The target was a Flavobacteriaceae response regulator containing a CheY-like receiver domain and an HTH DNA-binding domain.

Target sequence: MKTINAICLIDDDPITIFSVKKLIEVTKITQQVISFNNGIEALDYYKNTSTELFPTLILLDLNMPIIDGWEFIDAFSKLEISKKTFIYILTSSINPEDIKKVDEYDKKHPFSIKHLIKPVTKEKLNELAISICN

Starting nanobody, numbered sequentially along the chain: QVQLQESGGGLVEAGGSLRLSCLGSGLFSSIKSIGWFRQAPGKEREFVASISRSGSSTNYADSVKGRFTISRDNAKNTVYLQMSSLKPEDTAVYYCAGLSPVQGPVWGQGTQVTVSS

The two are predicted to dock like this:
Amino acid sequence: MKTINAICLIDDDPITIFSVKKLIEVTKITQQVISFNNGIEALDYYKNTSTELFPTLILLDLNMPIIDGWEFIDAFSKLEISKKTFIYILTSSINPEDIKKVDEYDKKHPFSIKHLIKPVTKEKLNELAISICN
Amino acid sequence: QVQLQESGGGLVEAGGSLRLSCLGSGLFSSIKSIGWFRQAPGKEREFVASISRSGSSTNYADSVKGRFTISRDNAKNTVYLQMSSLKPEDTAVYYCAGLSPVQGPVWGQGTQVTVSS
């Protein structure tokens, strides 16, 4: 019983969506991946879907059109979701200011917010799944 | 409550131009950025363009860059999409959308654009 019910992948880059989805499929850490290429449609999904079906893990890019990853998190928090949820921000660098903001957001919200350094690998996904399921 | 309504769609020949409007009502000023999306038959909805509240920041999908221009008139609560050099591939229903801090996502009803060869 060390699998995640579903993963929500939010990234405006279709190459990243395709490659990360394939990597998740190979790891078998979940049976379902749902992806969105913008934050607006992702929020719409969560607003209109029953709590039982909510993906427990969100892999979130910061740089997206219309609303960025930070704005997504702020709006997500207003949905008052009672299900335990984990957000991992996908970042290409270890920028101290971004890491500090991740820590601030993690303290500010009732759900877990961490970062995951690109590239996404099978090893990183497996470590992440162990952390969430324990 | 914020509501968005698109207008300006229609039939146009390839190479032609159209201007779409997205009229906001209610607490429209609470929405920071407004975006245009489009959905062609049998395809997923895709991002087209976005503009910040002030109008100072704009983004475009690669497929429309150089042909489409997004602008806004905050006095009229309206966002515009000027489409030029239209191609048959631009045929779609066009939607405007934004994020309300109170309502969450807000979408218009869509306006059909058809580009004939």
């Amino acid at each position: 019983m060390k699998t995640i019910n579903a993963i929500c992948l939010i990234d405006d880059d279709p190459i990243t969506i395709f490659s990360v989805k394939k990597l998740i499929e190979v790891t078998k850490i979940t049976q379902q991946v749902i992806s969105f290429n913008n934050g607006i449609e992702a929020l719409d999904y969560y607003k209109n879907t029953s709590t039982e079906l909510f993906p427990t893990l969100i892999l979130l890019d910061l740089n997206m059109p219309i609303i960025d990853g930070w704005e997504f998190i702020d709006a997500f928090s207003k949905l008052e979701i009672s299900k335990k949820t984990f957000i991992y921000i996908l970042t290409s660098s270890i920028n101290p200011e971004d890491i500090k903001k991740v820590d601030e957001y993690d303290k500010k919200h009732p759900f877990s917010i961490k970062h995951l350094i690109k590239p996404v690998t099978k090893e990183k996904l497996n470590e992440l799944a162990i952390s969430i399921c324990n | 409550q914020v509501q968005l309504q698109e207008s300006g769609g229609g039939l146009v020949e390839a190479g032609g131009s159209l201007r779409l409007s997205c009229l906001g009502s209610g607490l429209f000023s609470s929405i920071k950025s407004i975006g245009w999306f489009r959905q062609a038959p049998g395809k997923e909805r895709e991002f087209v363009a976005s503009i910040s509240r002030s109008g100072s920041s704009t983004n475009y999908a690669d497929s429309v860059k150089g042909r489409f221009t997004i602008s806004r008139d905050n006095a009229k609560n309206t966002v515009y999409l000027q489409m030029s050099s239209l191609k048959p591939e631009d045929t779609a229903v066009y939607y405007c959308a934004g994020l309300s801090p109170v309502q969450g996502p807000v979408w218009g009803q869509g306006t059909q654009v058809t580009v004939s060869s």

Every structure and binding effect here was computed rather than measured.

## Design 1: position 35

We began in the binder's CDR1, changing glycine 35 to asparagine. The glycine only grazed the target's Ile66. Predicted binding was reduced relative to the starting nanobody, which remained the template, meaning the best design so far. No reliable binding pose emerged, perhaps because there was little room for a side chain here.

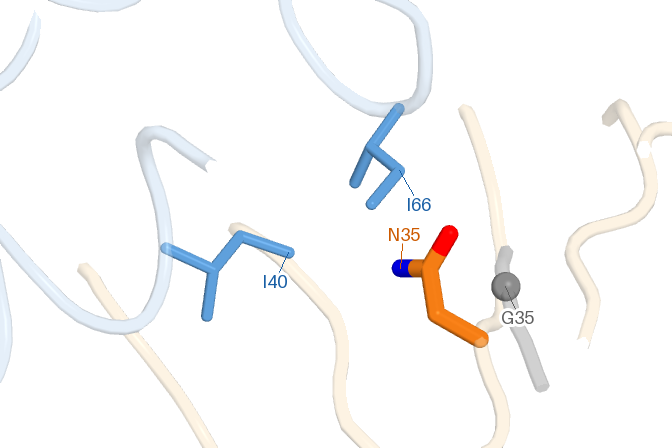
Glycine 35 to asparagine, with the old residue in gray, the new one in orange, and target Ile40 and Ile66 in blue. Each close-up shows one of several predicted models, with close polar atoms joined by dashes; only those that persist from model to model count as bonds in the text.

## Design 2: positions 50, 99 and 105

Next came serine 50 to phenylalanine, leucine 99 to tryptophan and proline 105 to glutamate. Ser50 rested on the target's Ile66, Leu99 on its Leu43, Ile67 and Ala75, and Pro105 on its Leu43 and Asp44. This was a far poorer predicted binder, with no dependable pose. The rings may have been too bulky, or the glutamate repelled by Asp44, but we could not separate these effects.

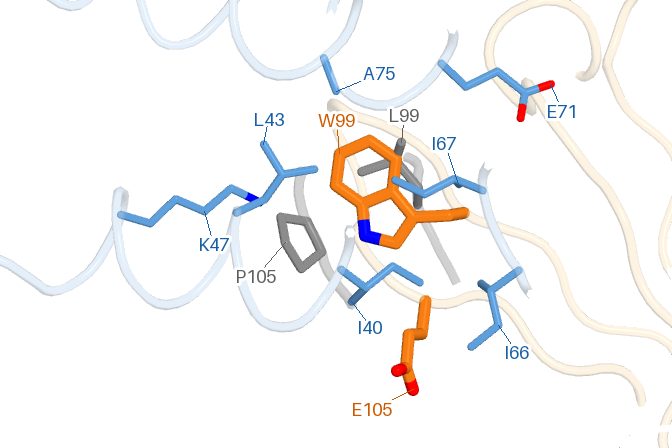
Leucine 99 to tryptophan and proline 105 to glutamate, near target Leu43, Ile67 and Ala75.

## Design 3: positions 32, 98 and 99

Here we had lysine 32 to isoleucine, glycine 98 to phenylalanine and leucine 99 to isoleucine. Lys32 brushed the target's Glu71 and Gly98 its Ile40, while Leu99 sat on that hydrophobic patch around Ile67. Predicted binding was greatly reduced, and the binder could not be placed with confidence. Crowding by the new ring was one possible cause, and isoleucine's different branching at 99 another.

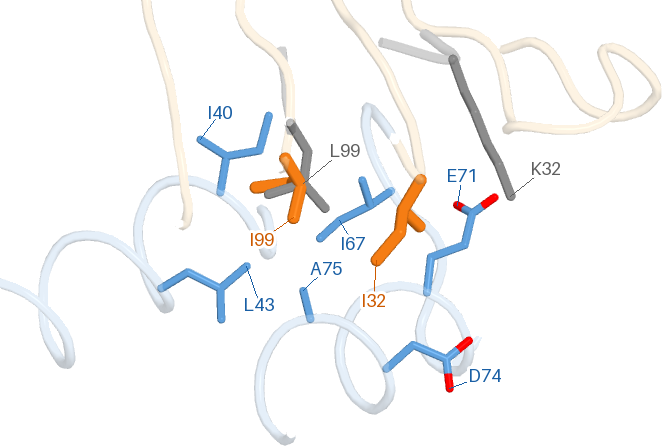
Leucine 99 to isoleucine and lysine 32 to isoleucine, with target Ile67, Glu71 and Ala75.

## Design 4: position 99

What about leucine 99 to arginine alone, where the leucine met the target's Leu43, Ile67 and Ala75? It was computed to be strongly unfavorable. There was no trustworthy pose to inspect, but a long, charged side chain probably suited that nonpolar surface poorly.

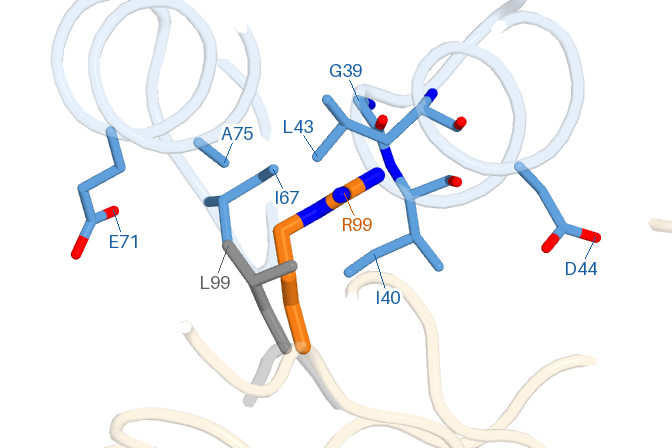
Leucine 99 to arginine, laid onto the template's pose, with target Leu43, Ile67 and Ala75.

## Design 5: positions 34, 101 and 103

This design combined isoleucine 34 to threonine, proline 101 to threonine and glutamine 103 to glutamate. Ile34 had no consistent target contact, while Pro101 and Gln103 made backbone hydrogen bonds to the target's Lys78 and Lys47, respectively. It was predicted to bind much more weakly, and its placement was uncertain. Losing a rigid proline or a hydrophobic isoleucine might have unsettled the loops.

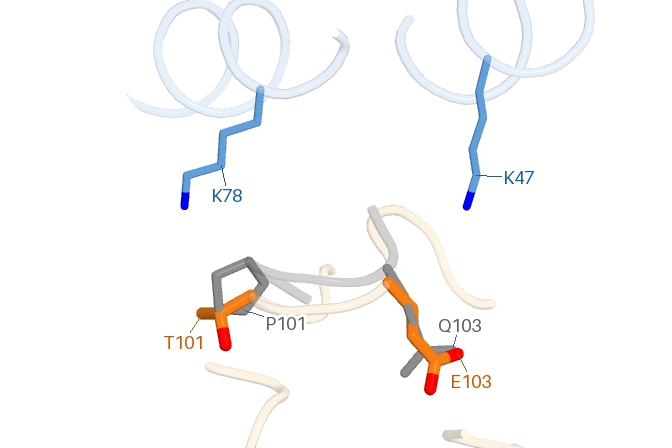
Glutamine 103 to glutamate and proline 101 to threonine, beside target Lys47 and Lys78.

## Design 6: positions 32, 99 and 103

Then came lysine 32 to asparagine, leucine 99 to arginine and glutamine 103 to glutamate. In that order, the old residues skimmed the target's Glu71, covered its hydrophobic patch and hydrogen-bonded to its Lys47. Predicted binding was sharply reduced, with no clear pose. Arg99 had been damaging alone, so it may have been explanation enough.

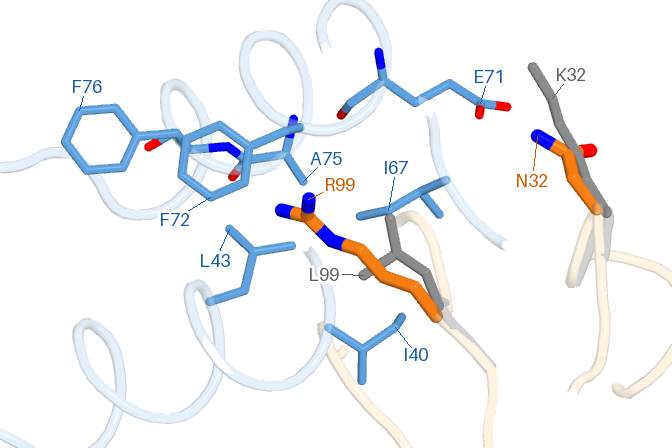
Leucine 99 to arginine and lysine 32 to asparagine, laid onto the template's pose, near target Ile67 and Glu71.

## Design 7: position 103

We next saw glutamine 103 to leucine, at the residue with a backbone hydrogen bond to the target's Lys47. The result was a poorer predicted binder. Yet leucine kept that bond, so the contacts did not explain the loss.

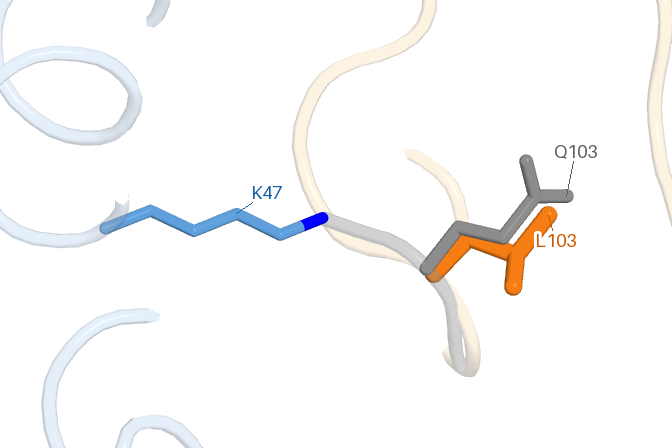
Glutamine 103 to leucine, beside target Lys47.

## Design 8: position 105

Proline 105 to valine replaced the ring lying against the target's Leu43 and Asp44. The substitution was computed to be highly unfavorable and left the pose unresolved. Proline restricts the backbone, and in this particular template CDR3 may have depended on that restraint.

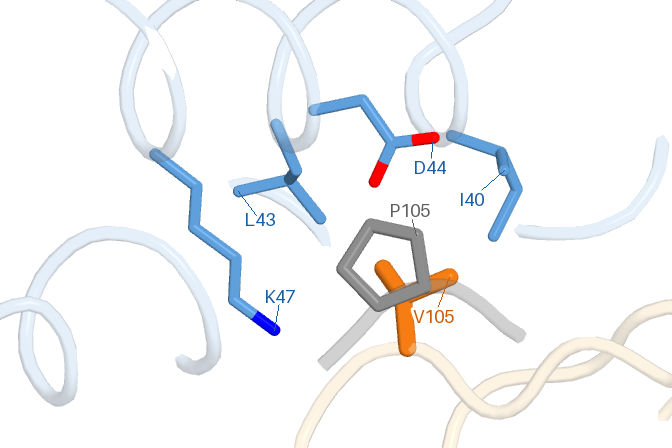
Proline 105 to valine, with target Ile40, Leu43 and Asp44.

## Design 9: position 35

Back in CDR1, glycine 35 to serine added a small polar side chain at the edge of the target's Ile66. Predicted binding was greatly reduced, and no convincing pose appeared. Serine fared worse than the larger asparagine, so size alone seemed an insufficient explanation. Glycine's backbone freedom may also have mattered.

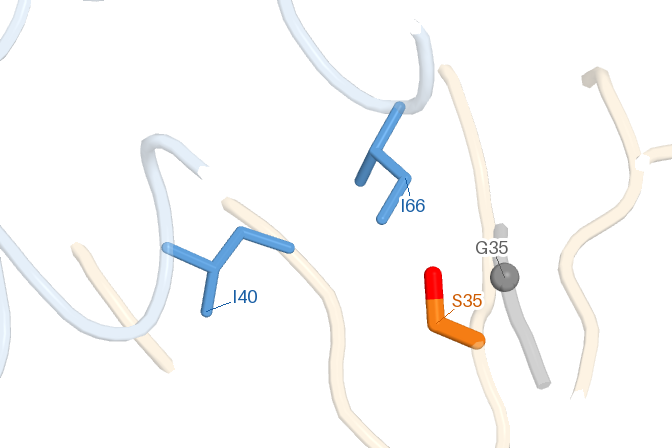
Glycine 35 to serine, near target Ile40 and Ile66.

## Design 10: position 50

In CDR2, serine 50 to glycine removed a side chain that rested on the target's Ile66. Predicted binding was improved, and this design became the template. Notice that Gly50 hardly reached Ile66. Taking a polar hydroxyl away from a hydrophobic side chain may have been worth more than the lost contact.

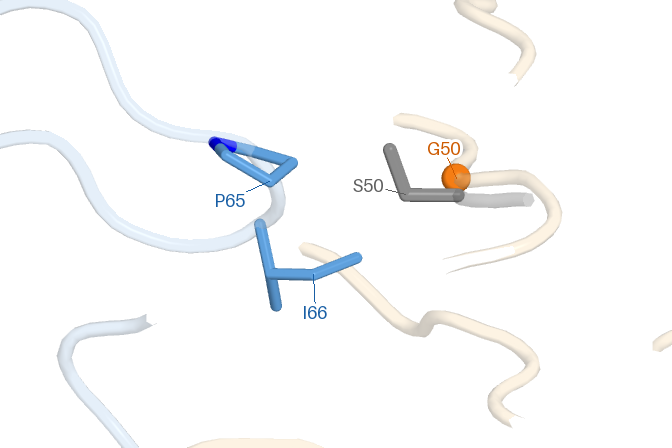
Serine 50 to glycine, beside target Pro65 and Ile66.

## Design 11: positions 33, 99 and 105

With Gly50 in place came serine 33 to threonine, leucine 99 to phenylalanine and proline 105 to methionine. Ser33 touched the target's Ile66, Leu99 its hydrophobic patch, and Pro105 now its Ile40, Leu43 and Asp44. The design was predicted to bind far more weakly and had no reliable pose. All three side chains grew, so crowding was plausible, though we could not say where.

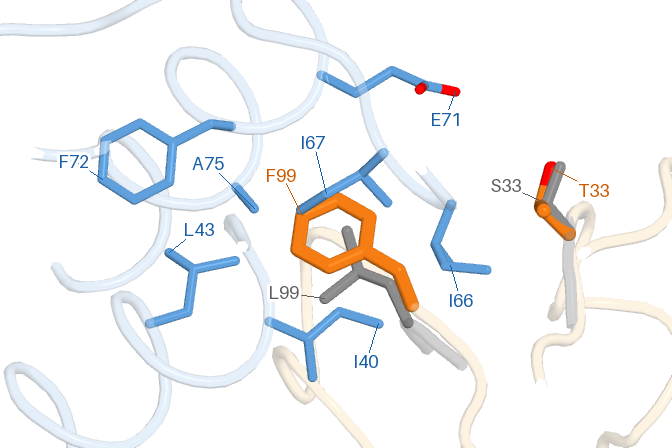
Leucine 99 to phenylalanine and serine 33 to threonine, laid onto the template's pose, with target Ile66, Ile67 and Ala75.

## Design 12: positions 59, 104 and 105

The next set was asparagine 59 to serine, glycine 104 to glutamate and proline 105 to isoleucine. Asn59 grazed the target's Pro65, Gly104 made no lasting contact, and Pro105 lay on the target's Ile40, Leu43 and Asp44. This was a better predicted binder, and all three substitutions entered the template.

The pose shifted. Ser59 settled against Pro65, Ile105 met Leu43 and Asp44, and Glu104 found no steady partner. In the binder's framework, Phe37 gained contact with the target's Ile40 and Glu41, and Arg45 formed a salt bridge with its Asp44. Meanwhile, the binder's Leu99 left Leu43, and its Gln103 lost the bond to Lys47. The new seating may have explained the gain, but no single substitution could be credited.

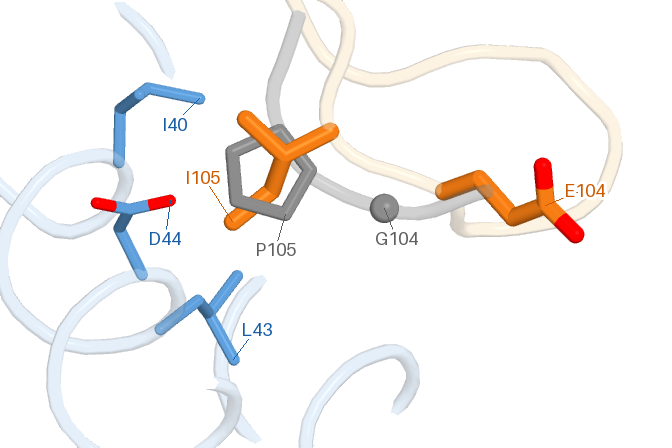
Proline 105 to isoleucine and glycine 104 to glutamate, with target Ile40, Leu43 and Asp44.

## Design 13: position 99

Leucine 99 to tyrosine followed, with the leucine now resting on the target's Ile67 and Ala75. Predicted binding was severely reduced. No dependable pose was found, and a broad ring with a hydroxyl probably fitted poorly where leucine had sat.

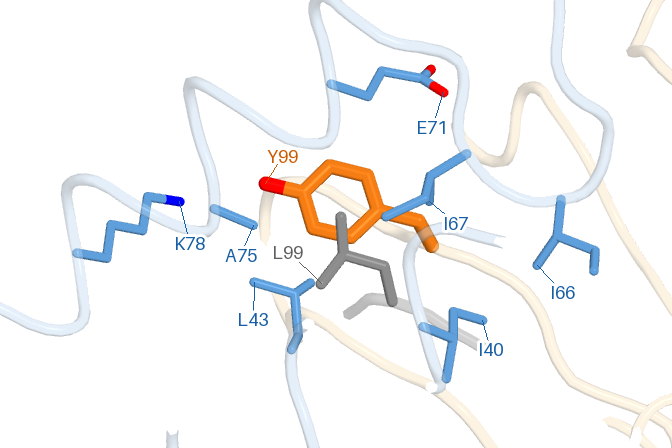
Leucine 99 to tyrosine, near target Ile67, Glu71 and Ala75.

## Design 14: positions 51, 99 and 105

We then had isoleucine 51 to tryptophan, leucine 99 to asparagine and isoleucine 105 to asparagine. Ile51 brushed the target's Ile66, Leu99 touched its Ile67 and Ala75, and Ile105 its Leu43 and Asp44. The combination was computed to be very unfavorable, with no clear placement. Polar amides likely made poor partners for these largely hydrophobic surfaces, although the tryptophan could also have contributed.

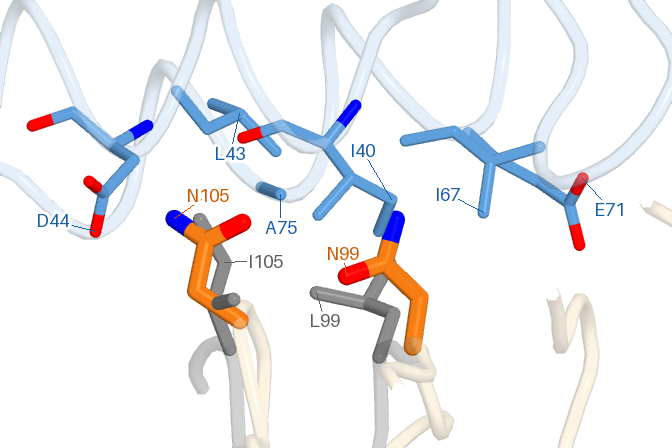
Leucine 99 to asparagine and isoleucine 105 to asparagine, laid onto the template's pose, with target Leu43, Ile67 and Ala75.

## Design 15: positions 35, 51 and 59

This design carried glycine 35 to serine, isoleucine 51 to methionine and serine 59 to isoleucine. Gly35 and Ile51 lightly touched the target's Ile66, and Ser59 lay against its Pro65. It was a much poorer predicted binder.

Ile59 reached the target's Asn37, Pro65 and Ile66, while Ser35 and Met51 made only glancing contacts. The binder's Phe47, Ser57 and Gln103 also gained contacts. However, its Phe37 lost the target's Asn38 and Ile66, and its Arg45 lost the salt bridge to Glu41. Those losses may have outweighed the gains, and Ser35, unfavorable alone in an earlier template, was a reasonable suspect.

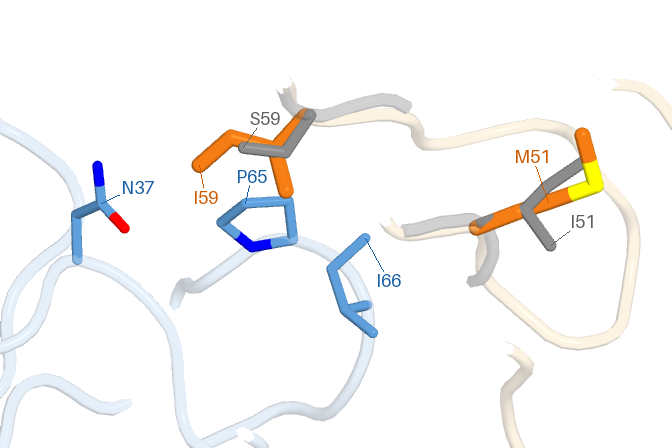
Serine 59 to isoleucine and isoleucine 51 to methionine, with the template laid onto the new pose, beside target Asn37, Pro65 and Ile66.

## Design 16: position 105

Isoleucine 105 to valine trimmed a carbon from the side chain touching the target's Leu43 and Asp44. The design was predicted to bind more tightly and became the template. Val105 contacted the target's Ile40 and Leu43, exchanging a charged neighbor for a hydrophobic one, which probably suited it better. Remember that valine had been highly unfavorable here in design 8. There it replaced proline, before positions 50, 59 and 104 had changed, so its value apparently depended on context.

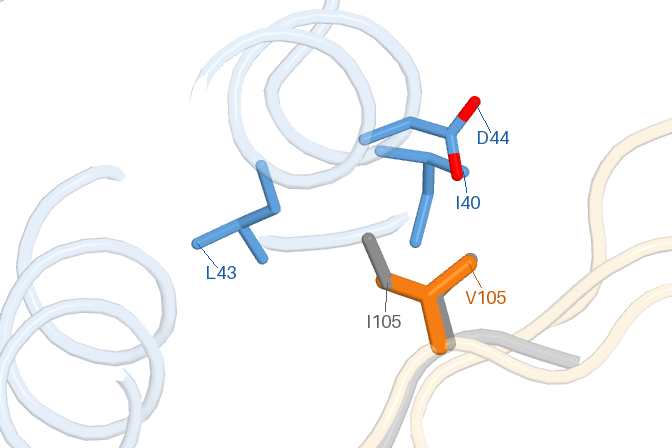
Isoleucine 105 to valine, with target Ile40, Leu43 and Asp44.

## Design 17: position 99

Leucine 99 to lysine put a flexible, positive side chain where leucine met the target's Ile67 and Ala75. Predicted binding was greatly reduced, and the pose was uncertain. As with arginine, a charge on this nonpolar patch was probably costly, even with the target's Glu71 nearby.

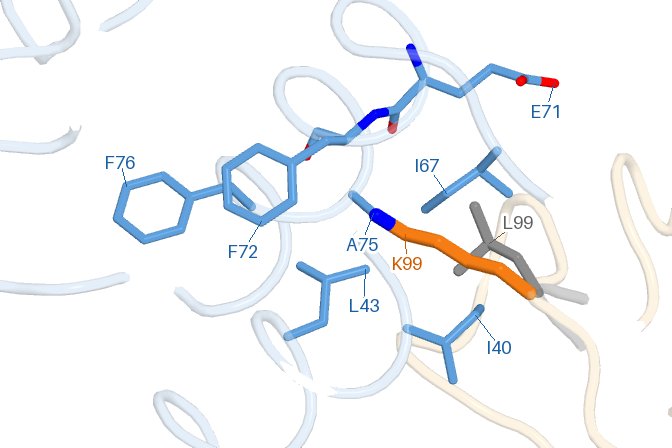
Leucine 99 to lysine, laid onto the template's pose, near target Ile67, Glu71 and Ala75.

## What the predictions favored

The best overall was design 16, a far better predicted binder than the starting nanobody. Its net substitutions were serine 50 to glycine, asparagine 59 to serine, glycine 104 to glutamate and proline 105 to valine.

Final sequence: QVQLQESGGGLVEAGGSLRLSCLGSGLFSSIKSIGWFRQAPGKEREFVAGISRSGSSTSYADSVKGRFTISRDNAKNTVYLQMSSLKPEDTAVYYCAGLSPVQEVVWGQGTQVTVSS

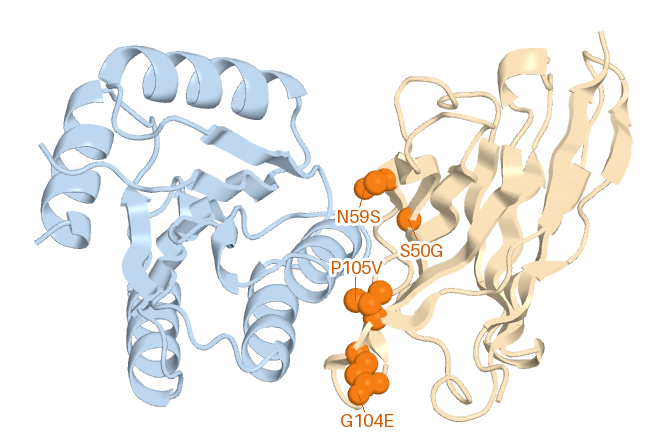
The whole final complex, with the target in pale blue, the binder in pale orange, and side chains that differ from the start as orange spheres.

So what did this target want? The predictions favored a hydrophobic center built partly from framework aromatics. The binder's Phe37 spanned the target's Asn38, Ile40, Glu41 and Ile66, its Phe47 covered Pro65 and Ile66, and its Trp107 lay on Ile40. Polar partners met the target's acids: Arg45 and Trp107 bonded to Asp44, and Arg53 formed a salt bridge with Glu71. These binder residues were never varied, so their importance was inferred from the modelled structure.

Around the target's Pro65 and Ile66, the best design used small residues: Ser33, Gly35, Gly50 and Ser59. In CDR3, the predictions favored leucine at 99 against the target's Ile67 and Ala75, and glutamine at 103, which ended up against its Ala75 and Lys78. At 105 they favored a compact valine against the target's Ile40 and Leu43, once the other retained substitutions were present.

The things to avoid, by these predictions, were charged or aromatic side chains at 99, polar side chains at 35, and leucine at 103.